The target was an RNA polymerase sigma-70 region 4 domain-containing protein.

Target sequence: MDTVGAELHAFLIQLGKKPDCVSHKTAHYVEHILHLLSADDEETLLHFYGIFGHRQETLKSLADERKISMEELAAQIAKHLRQLAITPEWQMVKNLIHPQ

Starting nanobody, numbered sequentially: QVQLQESGGGLVQAGGSLTLSCAVSGLTFSKYAMGWFRQAPGKEREFVAAIRRSGGSTYYTDSVKGRFTISRDNAKNTVFLQMNSLKPEDTAVYYCAADFLDWEALLRQENYYDYWGQGTQVTVSS

Here is the predicted structure of the unmutated complex.
């Protein structure tokens, strides 16, 4: 489950901790990748990772807000990460953050 | 109601040992990864150890490797931290926490833990 999307997952954790770990240009491309999801699914990732000015929220907090189980929300997040990780857009961003 | 209750803290001389316990109720314990964190006076809370829900994988911060052992007993809904060769630097309030996702990259990251105990004081005198 974690194999696909593991690099994207690790990057989003880092981005939430240190927003300046990437250039403004790279940050813009990452936002573009998130726009590939529906508005609701993007909102979930923005808050789960606490990125682009959003307050980070736990799985429990988000699940309560969405009135679904933590199991259902965890599956949704894992699905979204896998969906984004296979996109050409993510492959381009990987080259920007790991050029070497 | 989910409750995490730490116990086993106290005063101990350097070189000594303590076992911390964390009793968990109000959740399906076998579905959660468990972690121990600590906060010394005037410092940020830091990761100490984590154990996956399976009990098969354990993780430690470098300063405690070889001295501390995390374990769990799913039949008793309890996670343990065996602390050996204690040093004054180990003095802190120790917190247990529960994480539903059980994703390896998140186990060291306190922000992703869903439930927290109130903490137990460990004081190591020289």
């Amino acid at each position: 489950m974690d194999t696909v999307g593991a690099e994207l997952h690790a990057f989003l954790i880092q981005l939430g901790k240190k927003p300046d770990c990437v250039s403004h240009k790279t940050a813009h491309y990452v936002e573009h990748i998130l726009h590939l999801l529906s508005a609701d699914d993007e909102e979930t990732l923005l808050h789960f990772y606490g990125i682009f000015g959003h307050r980070q929220e736990t799985l429990k907090s988000l699940a309560d807000e969405r009135k679904i189980s933590m199991e259902e929300l965890a599956a949704q997040i894992a699905k979204h990460l896998r969906q984004l990780a296979i996109t050409p857009e993510w492959q381009m961003v990987k080259n920007l953050i790991h050029p070497q | 109601q989910v409750q995490l209750q730490e116990s086993g803290g106290g005063l101990v001389q350097a070189g000594g040992s303590l076992t911390l316990s964390c009793a968990v109720s109000g959740l399906t314990f076998s579905k959660y990864a468990m972690g121990w964190f600590r906060q010394a006076p005037g410092k940020e809370r830091e990761f100490v150890a984590a154990i996956r829900r399976s009990g098969g994988s354990t993780y430690y911060t470098d300063s405690v490797k070889g001295r501390f052992t995390i374990s769990r007993d799913n039949a008793k809904n309890t996670v343990f931290l065996q602390m050996n060769s204690l040093k004054p630097e180990d003095t802190a309030v120790y917190y247990c926490a529960a994480d539903f996702l059980d994703w390896e990259a998140l186990l060291r990251q306190e922000n992703y833990y869903d439930y927290w105990g109130q903490g137990t004081q460990v004081t190591v005198s020289s």

All structures and binding outcomes were computed predictions, not measurements.

## Round 1

Per the model, binding after Y32→F + A105→E moved sharply upward from the starting design. In CDR1, F32 lay against target M70 as the tyrosine had. In CDR3, A105 had only grazed target H9 and I13, whereas the longer glutamate packed against H9, a plausible polar partner. Both mutations entered the baseline.

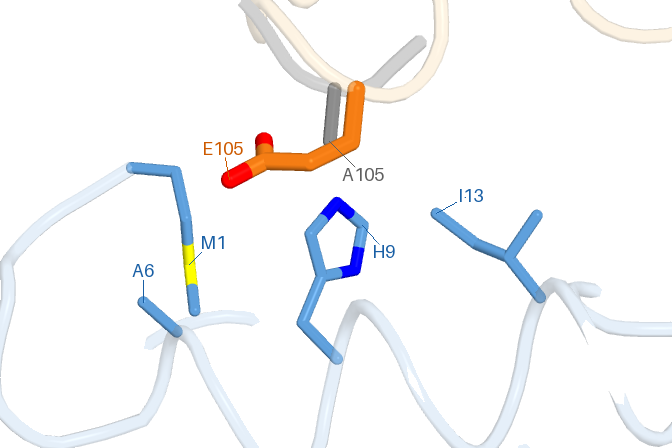
A105→E near target H9 and I13, with the old side chain gray, the new one orange and target residues blue. Here and below, any dashes link polar atoms that lie close in one sampled model; the text goes by what most predictions agree on, which may be fewer bonds.

## Round 2

Carrying Y112→I + Y115→W, the binder was predicted to bind far worse than the baseline. The CDR3 tyrosines had rested against target F48 and K60, respectively, and the variant could not be placed reliably. Losing the ring at 112 or enlarging it at 115 may have spoiled the fit.

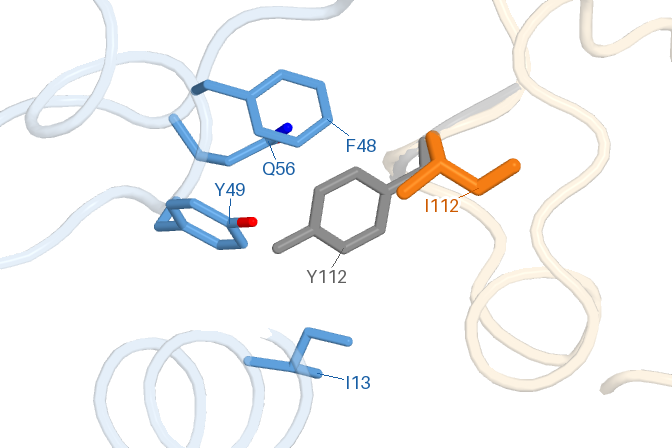
Y112→I overlaid on the baseline pose, near target F48 and Y49.

## Round 3

Here R53→K + Y112→F raised predicted binding. Binder position 53, in CDR2, made no lasting contact with either side chain. F112 kept a ring against target F48, suggesting that the hydroxyl was dispensable, while binder N111 lost a hydrogen bond to target Q56 gained in round 1. These contacts did not explain the improvement. Both mutations were retained.

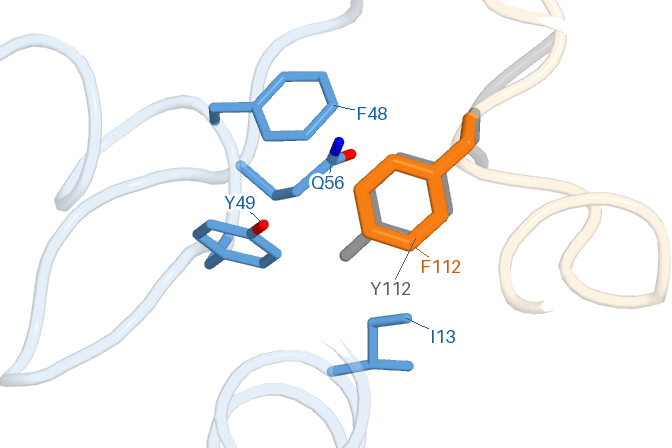
Y112→F near target F48, Y49 and Q56.

## Round 4

F100→R + Y115→R left the nanobody a much weaker predicted binder. In CDR3, F100 had covered target L59, M70 and E71, and Y115 had met target K60. No dependable pose emerged, perhaps because arginine suited neither the largely nonpolar patch nor the positively charged lysine.

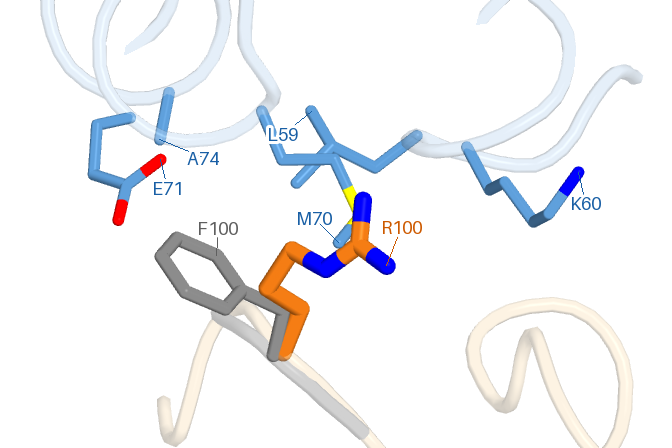
F100→R overlaid on the baseline pose, near target L59, M70 and E71.

## Round 5

F100→W + Y113→K amounted to a large loss in predicted binding. W100 still met target L59, M70 and E71, and position 113 still skimmed target T58. However, binder K31 lost its salt bridge to target E71, and binder D114 its hydrogen bond to the target L59 backbone. The bulkier indole may have shifted the loops, although the added charge could also have mattered.

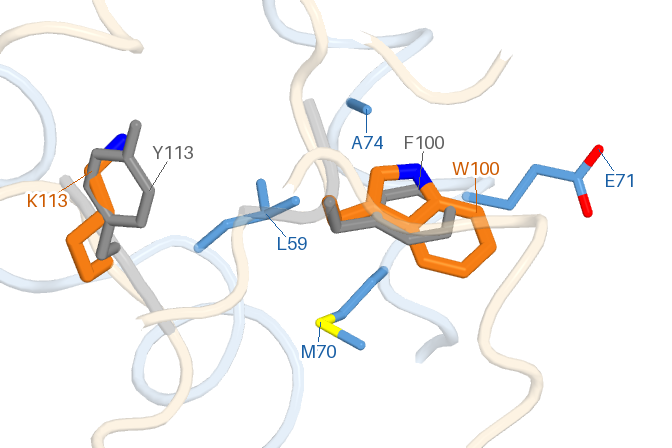
F100→W + Y113→K with target L59, M70 and E71.

## Round 6

Modelled binding after F100→M + E105→W fell far below the baseline, and the pose became uncertain. Flexible methionine may have replaced the ring poorly against target L59 and M70, or tryptophan may have crowded target H9, where the glutamate had sat.

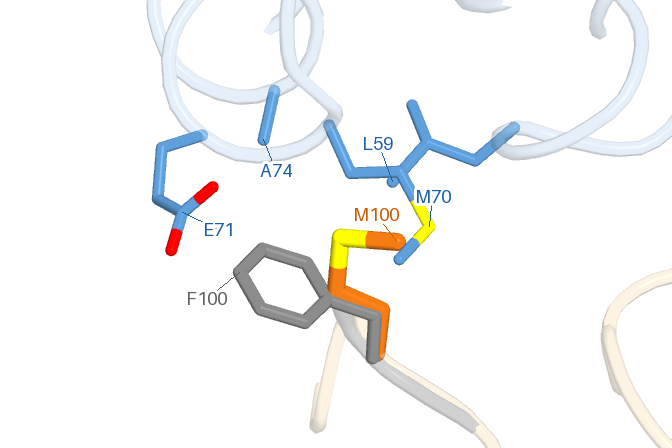
F100→M overlaid on the baseline pose, near target L59 and M70.

## Round 7

With K31→F + Q109→N, the binder was expected to bind much worse than the baseline. K31 in CDR1 had paired with target E71, while Q109 in CDR3 had contacted target I13 and hydrogen-bonded to target K17. Phenylalanine could form no salt bridge and asparagine had less reach, but without a reliable pose either explanation remained tentative.

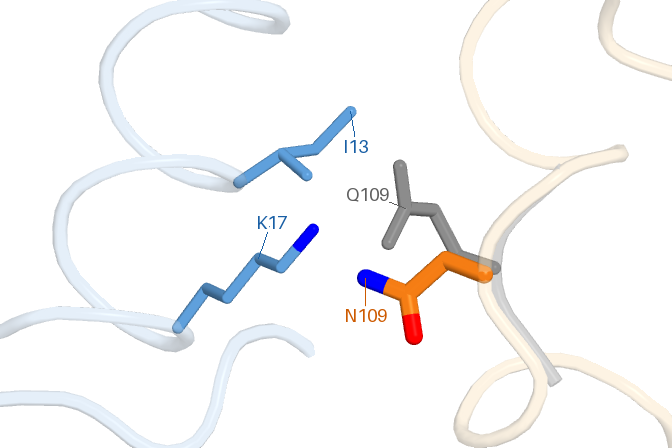
Q109→N near target I13 and K17.

## Round 8

Q109→L + E110→P increased computed binding. L109 gave up the hydrogen bond to target K17 and only brushed that residue and target I13, while position 110 had no persistent contact before or after. The contacts thus offered no explanation, though proline might have stiffened CDR3 in a useful shape. Both mutations joined the baseline.

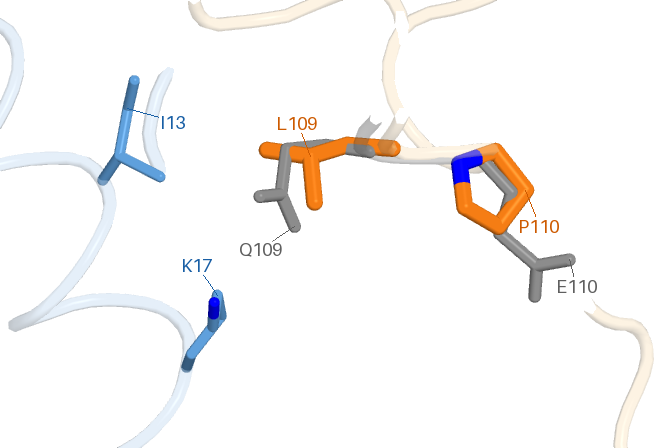
Q109→L + E110→P with target I13 and K17.

## Round 9

F32→Y + F100→Y left an about equally good predicted binder. Y32 still lay against target M70, and Y100 against target L59, M70 and E71. Both sites apparently had room for a hydroxyl on the same six-membered ring. The baseline was kept unchanged.

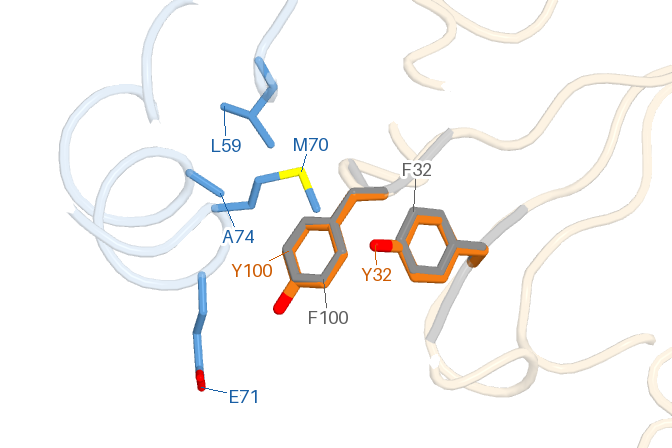
F32→Y + F100→Y near target L59, M70 and E71.

## Round 10

F100→M + D114→G was a major setback for predicted binding. Binder D114 had hydrogen-bonded to the backbone of target L59 and K60 and packed against K60. Glycine removed that carboxylate, and methionine again removed the ring facing target M70. Either loss could explain why no trustworthy pose was found.

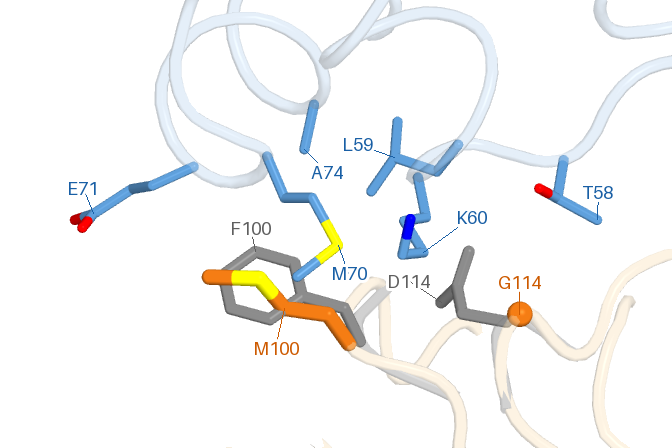
F100→M + D114→G overlaid on the baseline pose, near target L59, K60 and M70.

## Round 11

In the model, binding after W103→F + L106→T dropped steeply from the baseline. In CDR3, W103 had spanned target M1, H9, I77 and A78, whereas F103 reached only M1 and H9. T106 kept the leucine's contact with target I13 but lost H9. The smaller side chains probably underfilled this helical surface. New packing of binder E105, L109 and F112 against target A10, K17 and I13, respectively, did not compensate.

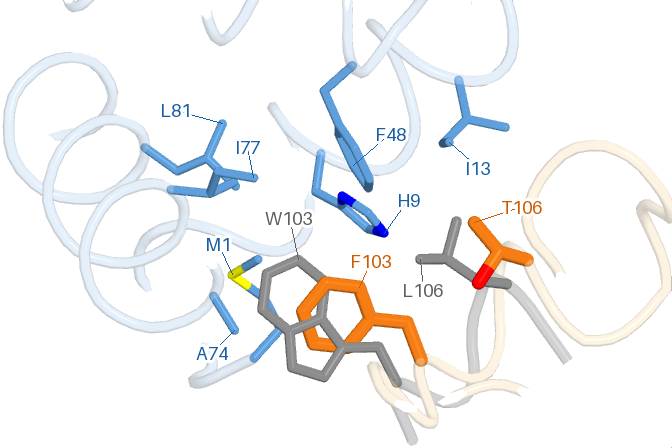
W103→F + L106→T near target M1, H9, I13 and I77.

## Round 12

Bearing F100→D + N111→E, the binder was predicted to bind far more weakly than the baseline, and its placement was unresolved. Aspartate would have put negative charge beside target E71 and nonpolar L59 and M70, a likely mismatch. Binder N111 had engaged target Q56 through a backbone hydrogen bond, so the role of its side chain was less clear.

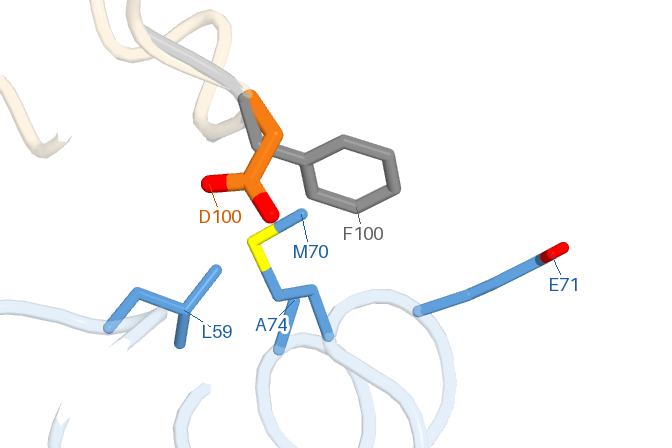
F100→D overlaid on the baseline pose, near target L59, M70 and E71.

## Round 13

Here L101→F + Y113→D greatly lowered modelled binding, leaving no credible pose. L101 in CDR3 had nestled among target F48, L59 and A74, a hydrophobic site possibly too tight for a ring. Binder Y113 had scarcely met target T58, although aspartate there could have disturbed the loop itself.

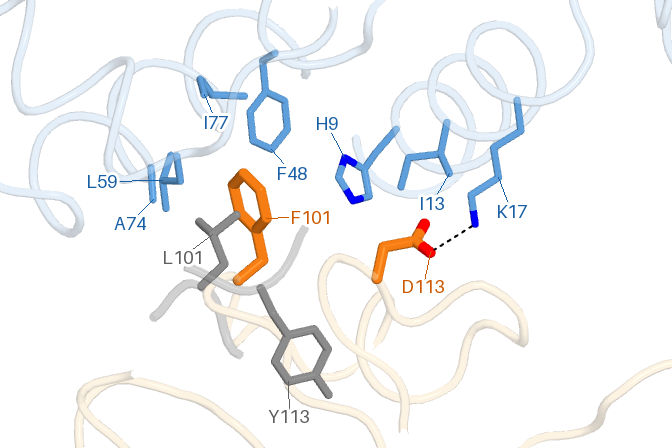
L101→F + Y113→D with target F48, L59 and A74.

## Round 14

K31→I + L106→G yielded a far weaker predicted binder with no settled pose. K31 only grazed target E71 in this baseline, whereas L106 packed against target H9 and I13. Glycine, which removed that packing and could loosen the loop, therefore seemed the likelier cause, though it was not tested alone.

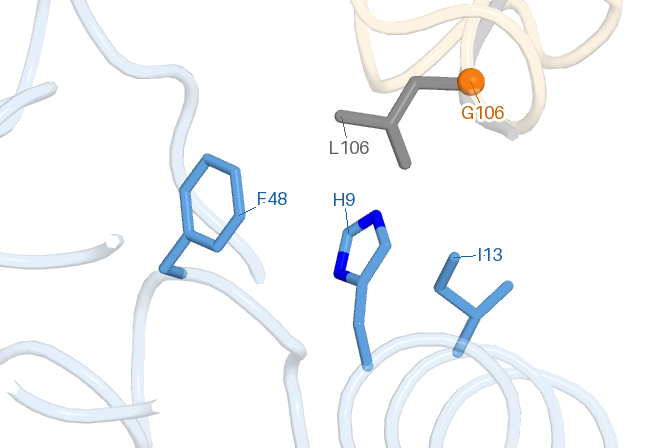
L106→G overlaid on the baseline pose, near target H9, I13 and F48.

## Round 15

L109→V + N111→S counted as a heavy loss for computed binding. V109 kept a glancing contact with target K17 but none with I13. S111 lacked the backbone hydrogen bond to target Q56 and merely brushed Q56 and T58. Binder F112 gained packing against target I13, suggesting that this stretch of CDR3 had shifted.

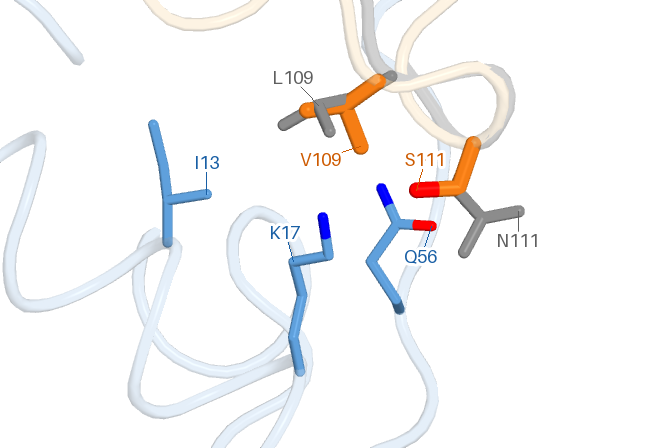
L109→V + N111→S near target I13, K17 and Q56.

## Round 16

Predicted binding after E105→A + L109→F moved sharply downward from the baseline. Alanine reduced the packing against target H9 to a light touch. F109 engaged target I13 and K17 more fully than leucine had, and binder L106 and N111 gained packing against target F48 and Q56, respectively. These additions may not have repaid the loss of glutamate, or the ring may have strained the loop.

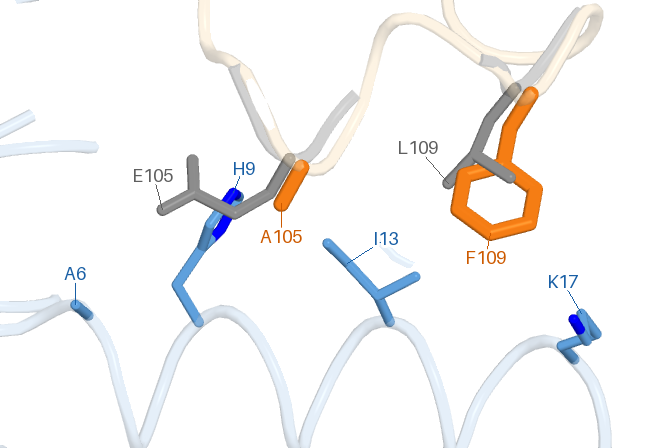
E105→A + L109→F near target H9, I13 and K17.

## Final design and target preferences

The best design came from round 8 and was predicted to bind far better than the start, with a confidently modelled interface. It carried Y32→F + R53→K + A105→E + Q109→L + E110→P + Y112→F.

Final sequence: QVQLQESGGGLVQAGGSLTLSCAVSGLTFSKFAMGWFRQAPGKEREFVAAIRKSGGSTYYTDSVKGRFTISRDNAKNTVFLQMNSLKPEDTAVYYCAADFLDWEELLRLPNFYDYWGQGTQVTVSS

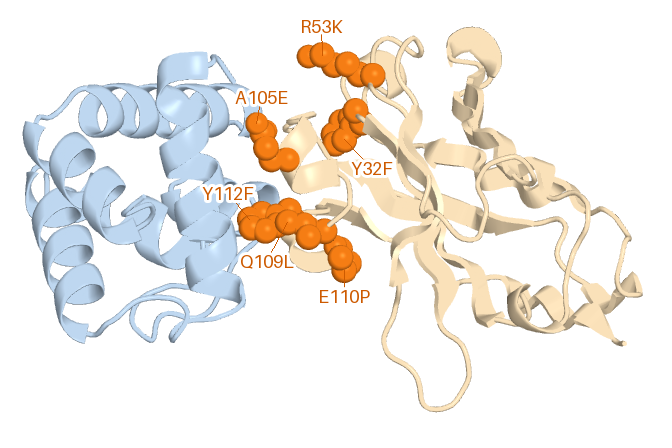
The final complex, with the target pale blue, the binder pale orange and side chains differing from the start as orange spheres.

Because mutations came in pairs, preferences at single positions remained inferences. The predictions favored a largely hydrophobic CDR3 interface: phenylalanine or tyrosine at 100 against target L59, M70 and E71, leucine at 101 among target F48, L59 and A74, tryptophan at 103 reaching target I77 and A78, and leucine at 106 against target H9 and I13. Six-membered rings at binder positions 32, 112 and 115 met target M70, F48 and K60, respectively. The favored polar residues were E105 beside target H9, N111 at target Q56, and D114 on the backbone of target L59 and K60. Leucine at 109 with proline at 110 was also preferred, despite little contact.

The predictions disfavored pairs that placed charge, methionine or tryptophan at binder position 100, enlarged L101, shrank W103 or L106, removed the ring at 112, or replaced E105, N111, D114 or Y115.